# A helical minibinder for a Streptomyces DUF6415 protein

How does a helix settle onto a surface that is both greasy and charged? The site here mixed leucine, methionine and alanine with arginines and acidic side chains. A binder had to cover the nonpolar parts while giving nearby charges acceptable partners, since stripping water from an unpaired charge is costly.

The target was a DUF6415 family natural product biosynthesis protein from Streptomyces, possibly just one domain of it. All structures and binding changes described here were computed, and none was measured.

Target sequence: MSARETDTTAQPDSLTELIEEGLAAAGILPTHHRVDQLDKQLRVEMDRLLPVVQAQADRLNKGTPDWYLQQRVIDSARRTLQDGPGDGLRSAAMQVRELALQCAALARYADLPGDSQ

The starting binder, 64 residues long: DDDDEEILRQIKRLIRMTYIQAQLIIVLGDPSPKAINELVTLFAELFAAIPEYFRRKRERRRRQ

The two are predicted to dock like this:
Amino acid sequence: MSARETDTTAQPDSLTELIEEGLAAAGILPTHHRVDQLDKQLRVEMDRLLPVVQAQADRLNKGTPDWYLQQRVIDSARRTLQDGPGDGLRSAAMQVRELALQCAALARYADLPGDSQ
Amino acid sequence: DDDDEEILRQIKRLIRMTYIQAQLIIVLGDPSPKAINELVTLFAELFAAIPEYFRRKRERRRRQ
Repeated sequence: MSARETDTTAQPDSLTELIEEGLAAAGILPTHHRVDQLDKQLRVEMDRLLPVVQAQADRLNKGTPDWYLQQRVIDSARRTLQDGPGDGLRSAAMQVRELALQCAALARYADLPGDSQ
Repeated sequence: DDDDEEILRQIKRLIRMTYIQAQLIIVLGDPSPKAINELVTLFAELFAAIPEYFRRKRERRRRQ
């Protein structure tokens, strides 16, 4: 009963919409302002998701293919978060597209059912 | 050489994105037509960028 009202996570619709807009950013270019907004919002969501996905990875048998594949997504996302936006609108939009794709992968891992406790 | 560096940066980005998109489909079990089309698009972008990089590099070398 109480867990329903204390859920402070972002609504699923807003995260899904954010990712979809980010994936489309390099097609029809948004304004520079909107690209900057998307970049910042995606980074916030990635910062939220990374600890969750890392905790899942830590429960896998280290060195297995499953562990390696998941840890690689985590490491790639952390590396991209160290980079700033590129110069120019198209370069920044391409970085947003990459962030959105990484965020989509992190979100999919975060939605996987846990093995056990 | 600044144009060459930008194209190379985009190639590296496209390689990373292609890997992640393939992982979404294969490992995370999302083989929807939309996801597959996005993978095909990434390959098409990558295959367009690589020859352009080498063509520009070859032409610059020719001009001594």

The binder's first helix lay along the site. Its Arg13 and Arg16 paired with target Glu98, its Met17, Ile20 and Leu24 covered the stretch around target Leu101 and Ala105, and its Leu28 reached target Tyr109 and Leu112. Each variant carried one mutation and was compared with the baseline, the best design up to that point.

## Threonine in place of Arg16

With threonine in place of Arg16 on the binder, predicted affinity roughly matched the baseline. The arginine had formed a salt bridge with target Glu98, whereas threonine only grazed Ser76, Glu98 and Gln102. Binder Leu24 and Leu28 picked up contacts with target Leu101 and Ala105, which may have offset the loss. Arg16 stayed.

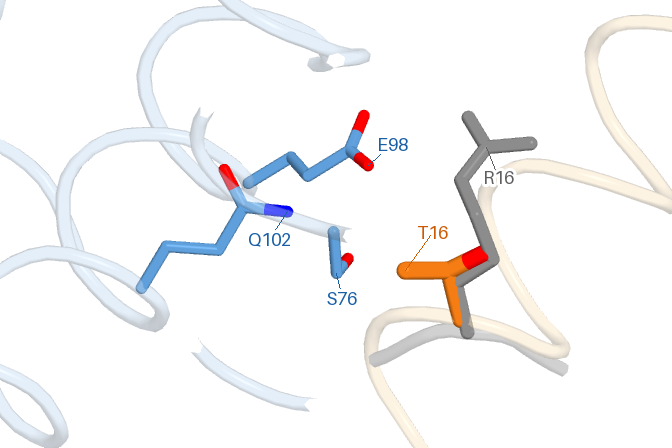
Threonine (orange) in place of binder Arg16 (gray), with target Ser76, Glu98 and Gln102 (blue). The close-ups each come from a single predicted structure, whose polar contacts are dashed; the discussion ignores those that don't recur across predictions.

## Aspartate in place of Gly29

Aspartate in place of binder Gly29 was expected to weaken binding greatly. This loop glycine had only brushed target Arg108, and the variant could not be placed reliably on the target. An acid near an arginine sounds attractive, but glycine permits backbone angles that other residues resist, and the loop may have needed them. Glycine was retained.

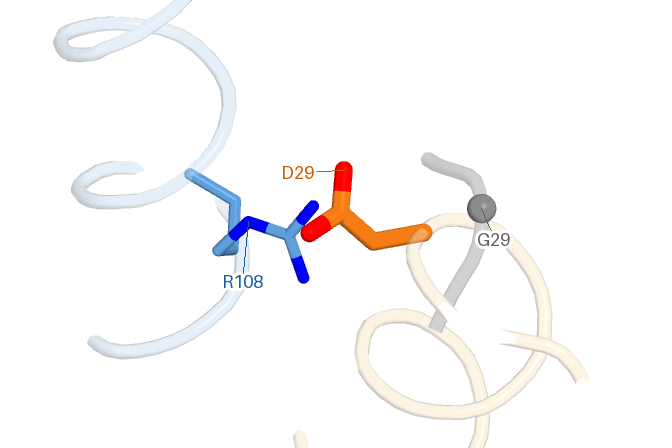
Aspartate in place of Gly29, laid onto the earlier design's pose, with target Arg108.

## Leucine in place of Arg13

Leucine in place of binder Arg13 likely disfavored complex formation, and strongly. Arginine had rested against target Met94 and Glu98 and formed a salt bridge with the latter. The variant gave no dependable binding arrangement. Leucine might suit a methionine neighbor but offers a carboxylate nothing, which suggested that the charge mattered.

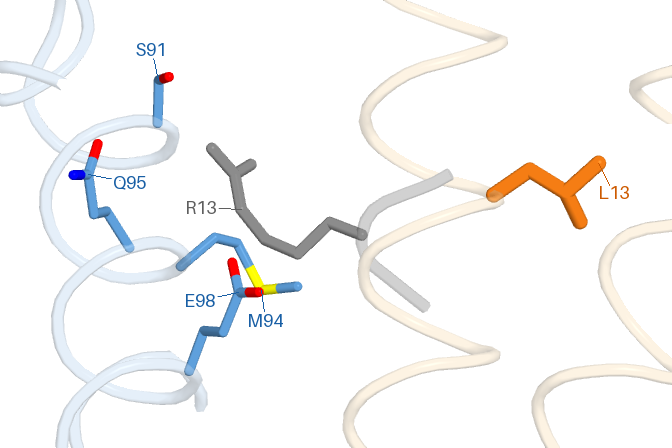
Leucine in place of Arg13, laid onto the earlier design's pose, with target Met94 and Glu98.

## Glutamate in place of Arg13

With glutamate in place of binder Arg13, predicted affinity fell far below the baseline. Again, no trustworthy model of the complex emerged. The mutation would put a negative charge where arginine had paired with target Glu98, presumably turning attraction into repulsion. The starting design remained the baseline.

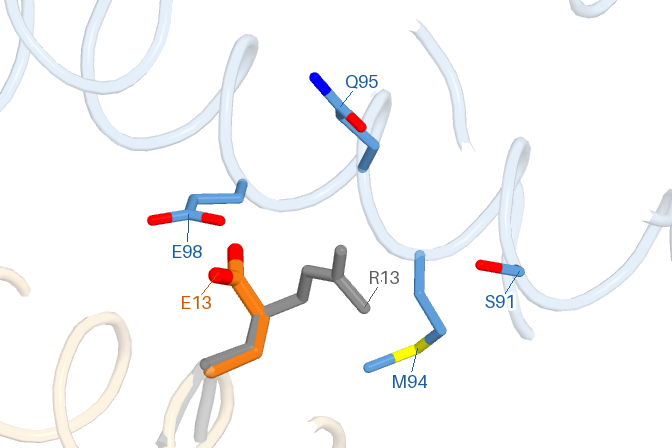
Glutamate in place of Arg13, laid onto the earlier design's pose, with target Met94 and Glu98.

## Valine in place of Ile20

Valine in place of binder Ile20 was expected to leave binding about as it was. Isoleucine had touched target Leu101 and Gln102; valine, a carbon shorter, kept only Leu101. Elsewhere, binder Arg13, Arg16 and Gln23 gained contacts with target Gln95, Asp83 and Val73, respectively. Isoleucine's full bulk seemed unnecessary, but valine was not adopted.

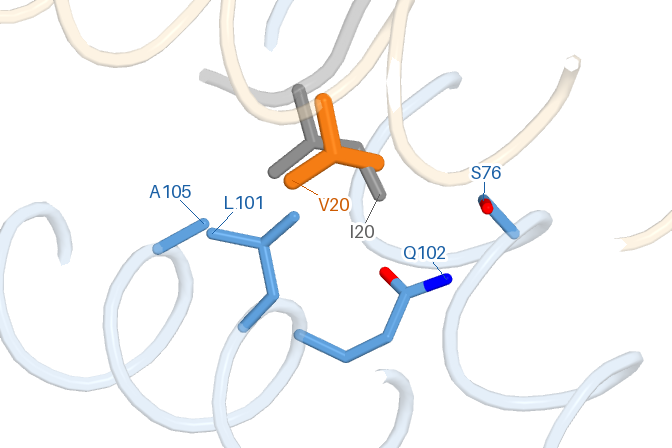
Valine in place of Ile20, with target Leu101 and Gln102.

## Threonine in place of Ile20

Threonine in place of binder Ile20 likely favored complex formation. Like valine, it stayed against target Leu101 and gave up isoleucine's contact with Gln102, but it also hydrogen-bonded to target Arg72. Threonine has nearly valine's shape, with a hydroxyl replacing a methyl, so the comparison pointed to that hydroxyl as useful on this partly polar patch. This variant became the baseline.

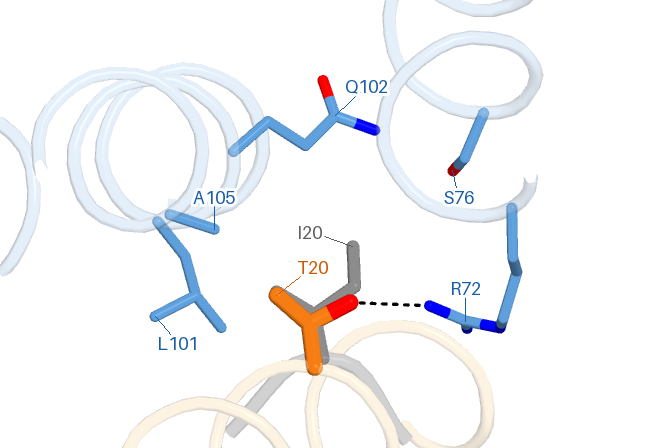
Threonine in place of Ile20, with target Arg72, Leu101 and Gln102.

## Phenylalanine in place of Arg13

With phenylalanine in place of binder Arg13, predicted affinity dropped far below the new baseline. Arginine had lain against target Met94, Gln95 and Glu98, pairing with the glutamate; the ring kept only Met94. Farther along, binder Leu24 and Asp30 lost their hold on target Arg108. As with leucine, a greasy side chain appeared unable to replace the charge, and the mutation was dropped.

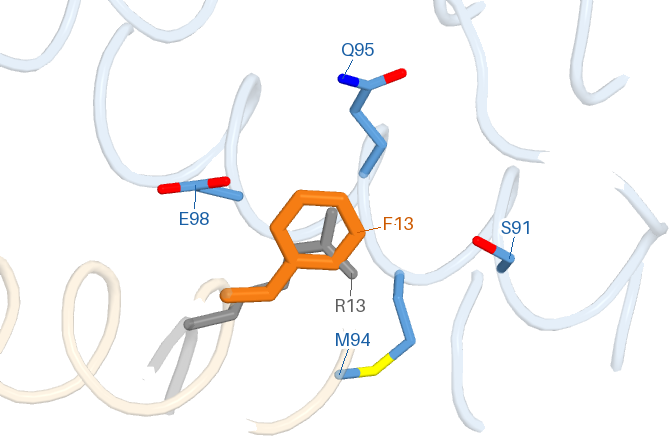
Phenylalanine in place of Arg13, with target Met94, Gln95 and Glu98.

## Threonine in place of Glu45

Threonine in place of binder Glu45 was expected to weaken binding severely. From the second helix, glutamate had reached across to form a salt bridge with target Arg97. Threonine, short and neutral, made no lasting contact with the target. That ion pair probably helped anchor the second helix, though threonine's weaker taste for helices could also have contributed. Glu45 stayed.

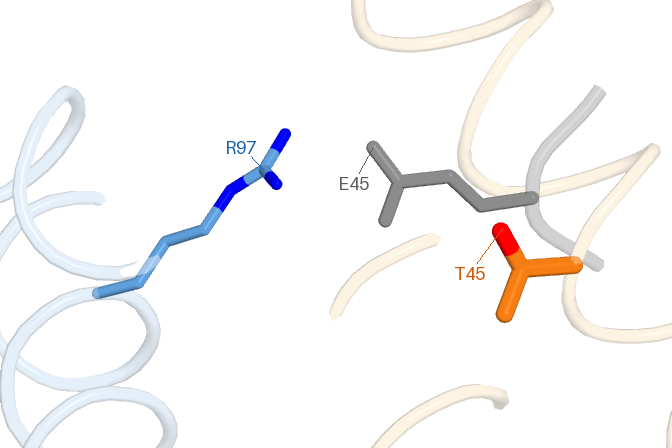
Threonine in place of Glu45, with target Arg97.

## Asparagine in place of Tyr19

Asparagine in place of binder Tyr19 likely disfavored complex formation. Tyrosine had lain against target Arg72, which asparagine scarcely reached. An aromatic ring offers a broad surface to arginine's long chain and flat charged tip, and a small amide probably could not supply that. Tyrosine was kept.

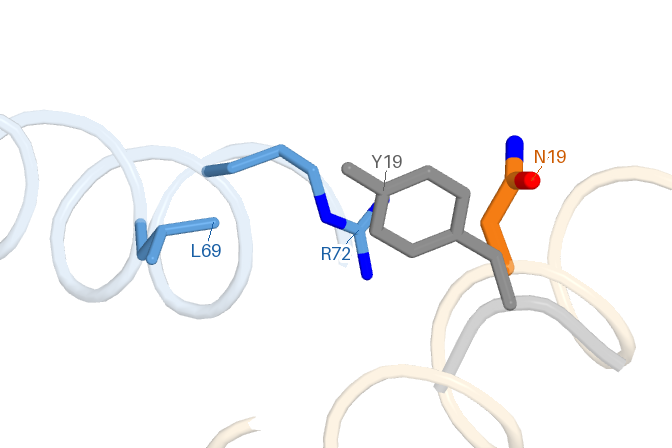
Asparagine in place of Tyr19, with target Leu69 and Arg72.

## Serine in place of Leu24

With serine in place of binder Leu24, predicted affinity decreased relative to the baseline. Leucine had nestled against target Ala104, Ala105 and Arg108, while serine merely skimmed Ala105. Binder Arg13 also lost its salt bridge with target Glu98, and new hydrogen bonds to target Gly84, Pro85 and Ser91 did not make up the difference. Serine seemed too small and polar to cover the alanines, so leucine remained.

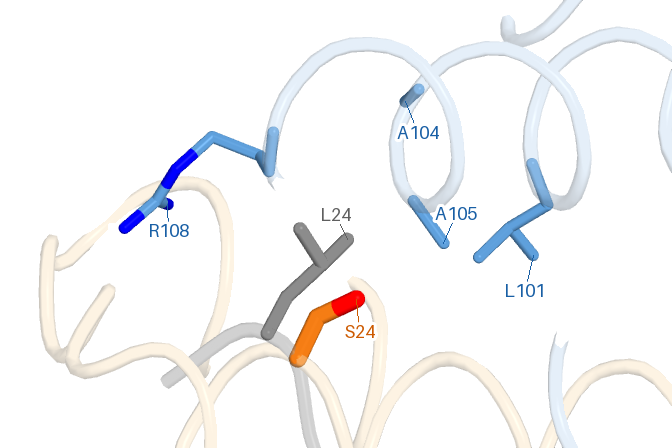
Serine in place of Leu24, with target Ala104, Ala105 and Arg108.

## Tryptophan in place of Thr20

Tryptophan in place of binder Thr20 was expected to weaken binding drastically. Threonine had touched target Leu101 and hydrogen-bonded to Arg72, but with tryptophan the binder's placement became uncertain. Isoleucine, valine and threonine had all fitted here, so the large indole probably exceeded the available room. Threonine stayed.

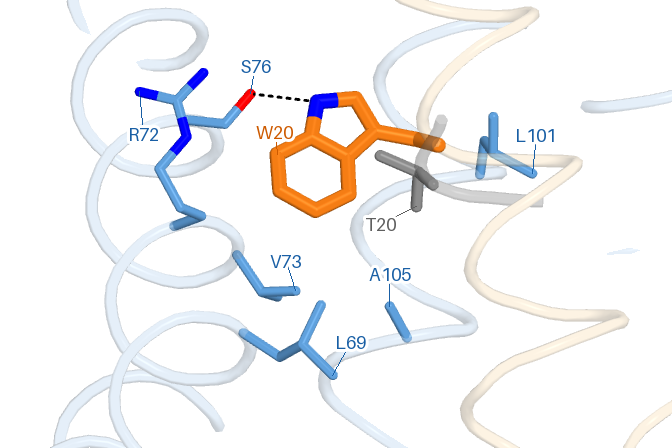
Tryptophan in place of Thr20, with target Arg72, Ser76 and Leu101.

## Phenylalanine in place of Leu24

Phenylalanine in place of binder Leu24 likely disfavored complex formation. The ring kept leucine's contacts with target Ala104 and Ala105 but not Arg108. Salt bridges from binder Asp30 to target Arg108 and from binder Arg13 to target Glu98 disappeared, although binder Arg16 gained one with target Asp83. Together with serine, this suggested that size and shape mattered as well as greasiness. Leucine again remained.

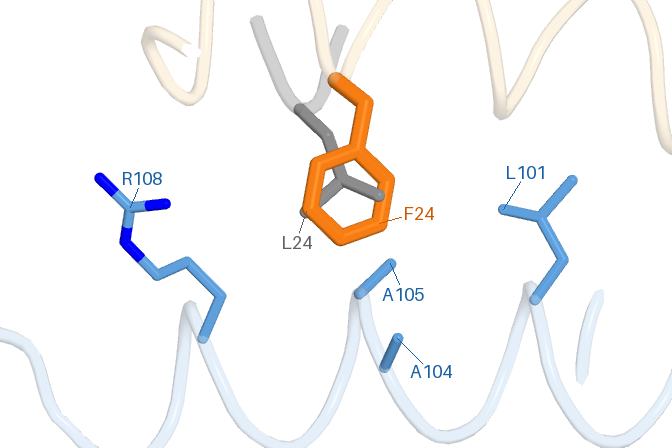
Phenylalanine in place of Leu24, with target Ala104, Ala105 and Arg108.

## Tyrosine in place of Gln23

With tyrosine in place of binder Gln23, predicted affinity was lower than the baseline's. Tyrosine preserved glutamine's hydrogen bonds to target Tyr109 and the Leu69 backbone, and added packing against Val73 and Tyr109. However, binder Val27 left target Leu69, and binder Leu24 and Asp30 left target Arg108. The bulkier ring may have improved its own fit by displacing its neighbors, and it was not carried forward.

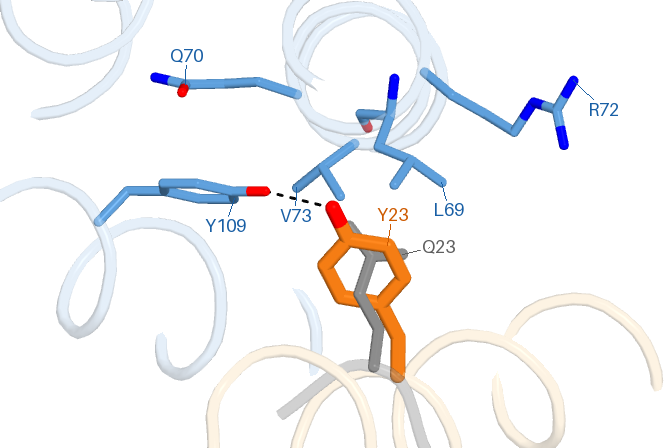
Tyrosine in place of Gln23, with target Leu69, Val73 and Tyr109.

## Glutamate in place of Lys34

Glutamate in place of binder Lys34 was expected to leave binding essentially unchanged. This second-helix lysine had formed a salt bridge with target Glu20, outside the main site, whereas glutamate found no stable partner. The backbone of binder Arg16 gained a hydrogen bond to target Arg72. Tolerance of a charge reversal suggested that this outlying pair contributed little. The baseline kept lysine.

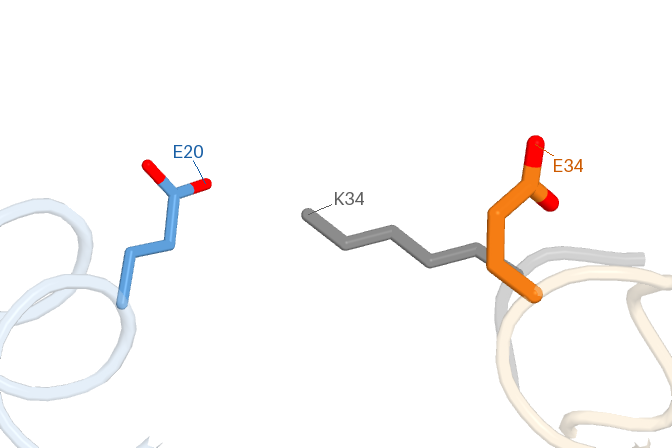
Glutamate in place of Lys34, with target Glu20.

## Lysine in place of Arg13

Lysine in place of binder Arg13 likely favored complex formation. It gave up arginine's contact with target Met94, but kept the Glu98 salt bridge, added one with Asp83 and hydrogen-bonded to Gln95. Nearby, binder Arg16 also paired with target Asp83, while binder Glu6 and Arg9 hydrogen-bonded to target Ser91 and the Gly84 backbone, respectively.

Unlike leucine, glutamate and phenylalanine, lysine preserved the positive charge, and its compact tip may have fitted better between the acids. This variant, still carrying Thr20, became the baseline.

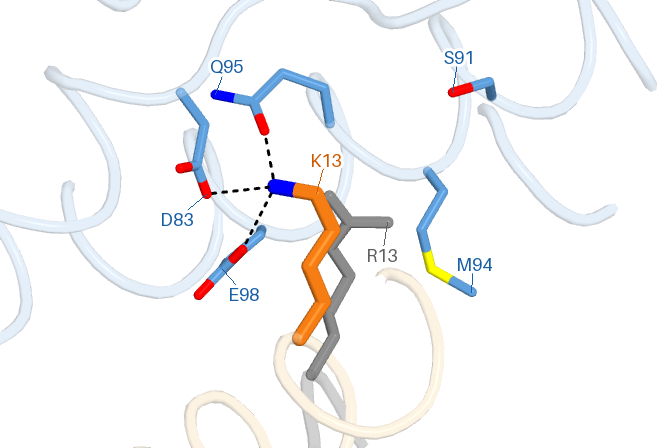
Lysine in place of Arg13, with target Asp83, Met94, Gln95 and Glu98.

## Lysine in place of Arg16

With lysine in place of binder Arg16, predicted affinity decreased relative to that baseline. Arginine had spanned target Asp83 and Glu98, while lysine paired only with Glu98. Binder Thr20 also lost the hydrogen bond it now made to target Gln102, and binder Leu28 lost target Leu112.

Threonine had been tolerated here earlier, but in a design where Arg16 did not reach Asp83. Arginine's broad tip may have become valuable only once it bridged both acids. Arg16 stayed.

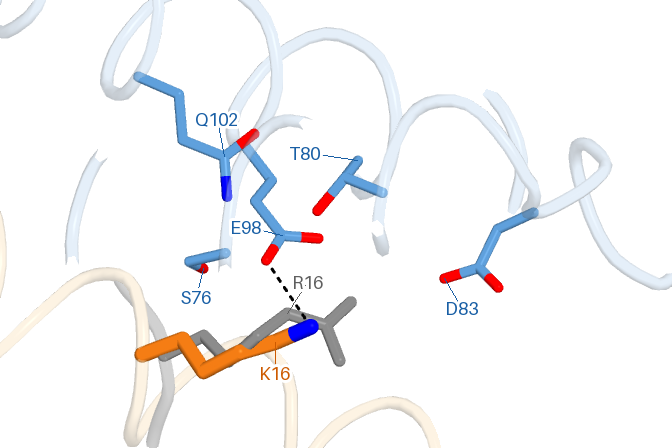
Lysine in place of Arg16, with target Asp83, Glu98 and Gln102.

## The resulting design

The best design carried threonine in place of Ile20 and lysine in place of Arg13. Its interface was modelled with confidence, and it was predicted to bind far better than the start.

Final sequence: DDDDEEILRQIKKLIRMTYTQAQLIIVLGDPSPKAINELVTLFAELFAAIPEYFRRKRERRRRQ

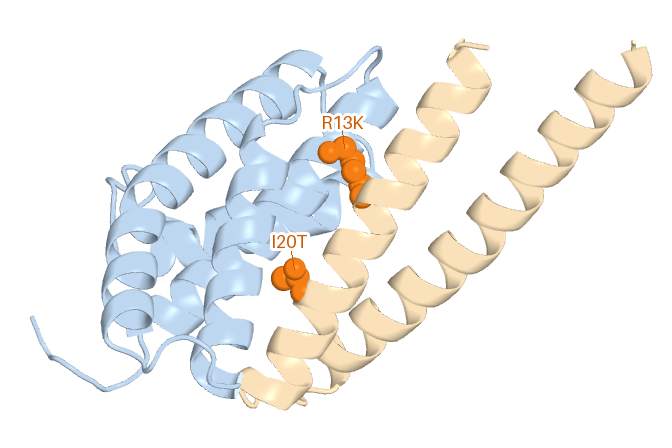
The final complex, with the target pale blue, the binder pale orange and the changed side chains as orange spheres.

## What this target wanted

The predictions favored positive charge facing target Asp83 and Glu98: lysine at binder position 13 and, alongside it, arginine at 16. They favored glutamate at binder 45 opposite target Arg97, and designs that preserved the pairing of binder Asp30 with target Arg108.

Along the binder's first helix, they favored tyrosine at 19 against target Arg72, a small hydroxyl-bearing threonine at 20 beside Leu101 and Gln102, glutamine at 23 by Leu69, and leucine at 24 over Ala105. Binder Met17 and Leu28 supplied further packing but were never varied.

On the binder, the predictions argued against nonpolar or acidic residues at 13, aspartate at the loop's Gly29, short polar replacements at 19, 24 or 45, and aromatic bulk at 20, 23 or 24. Overall, they favored well-placed charges around snug side chains that left their neighbors' contacts intact.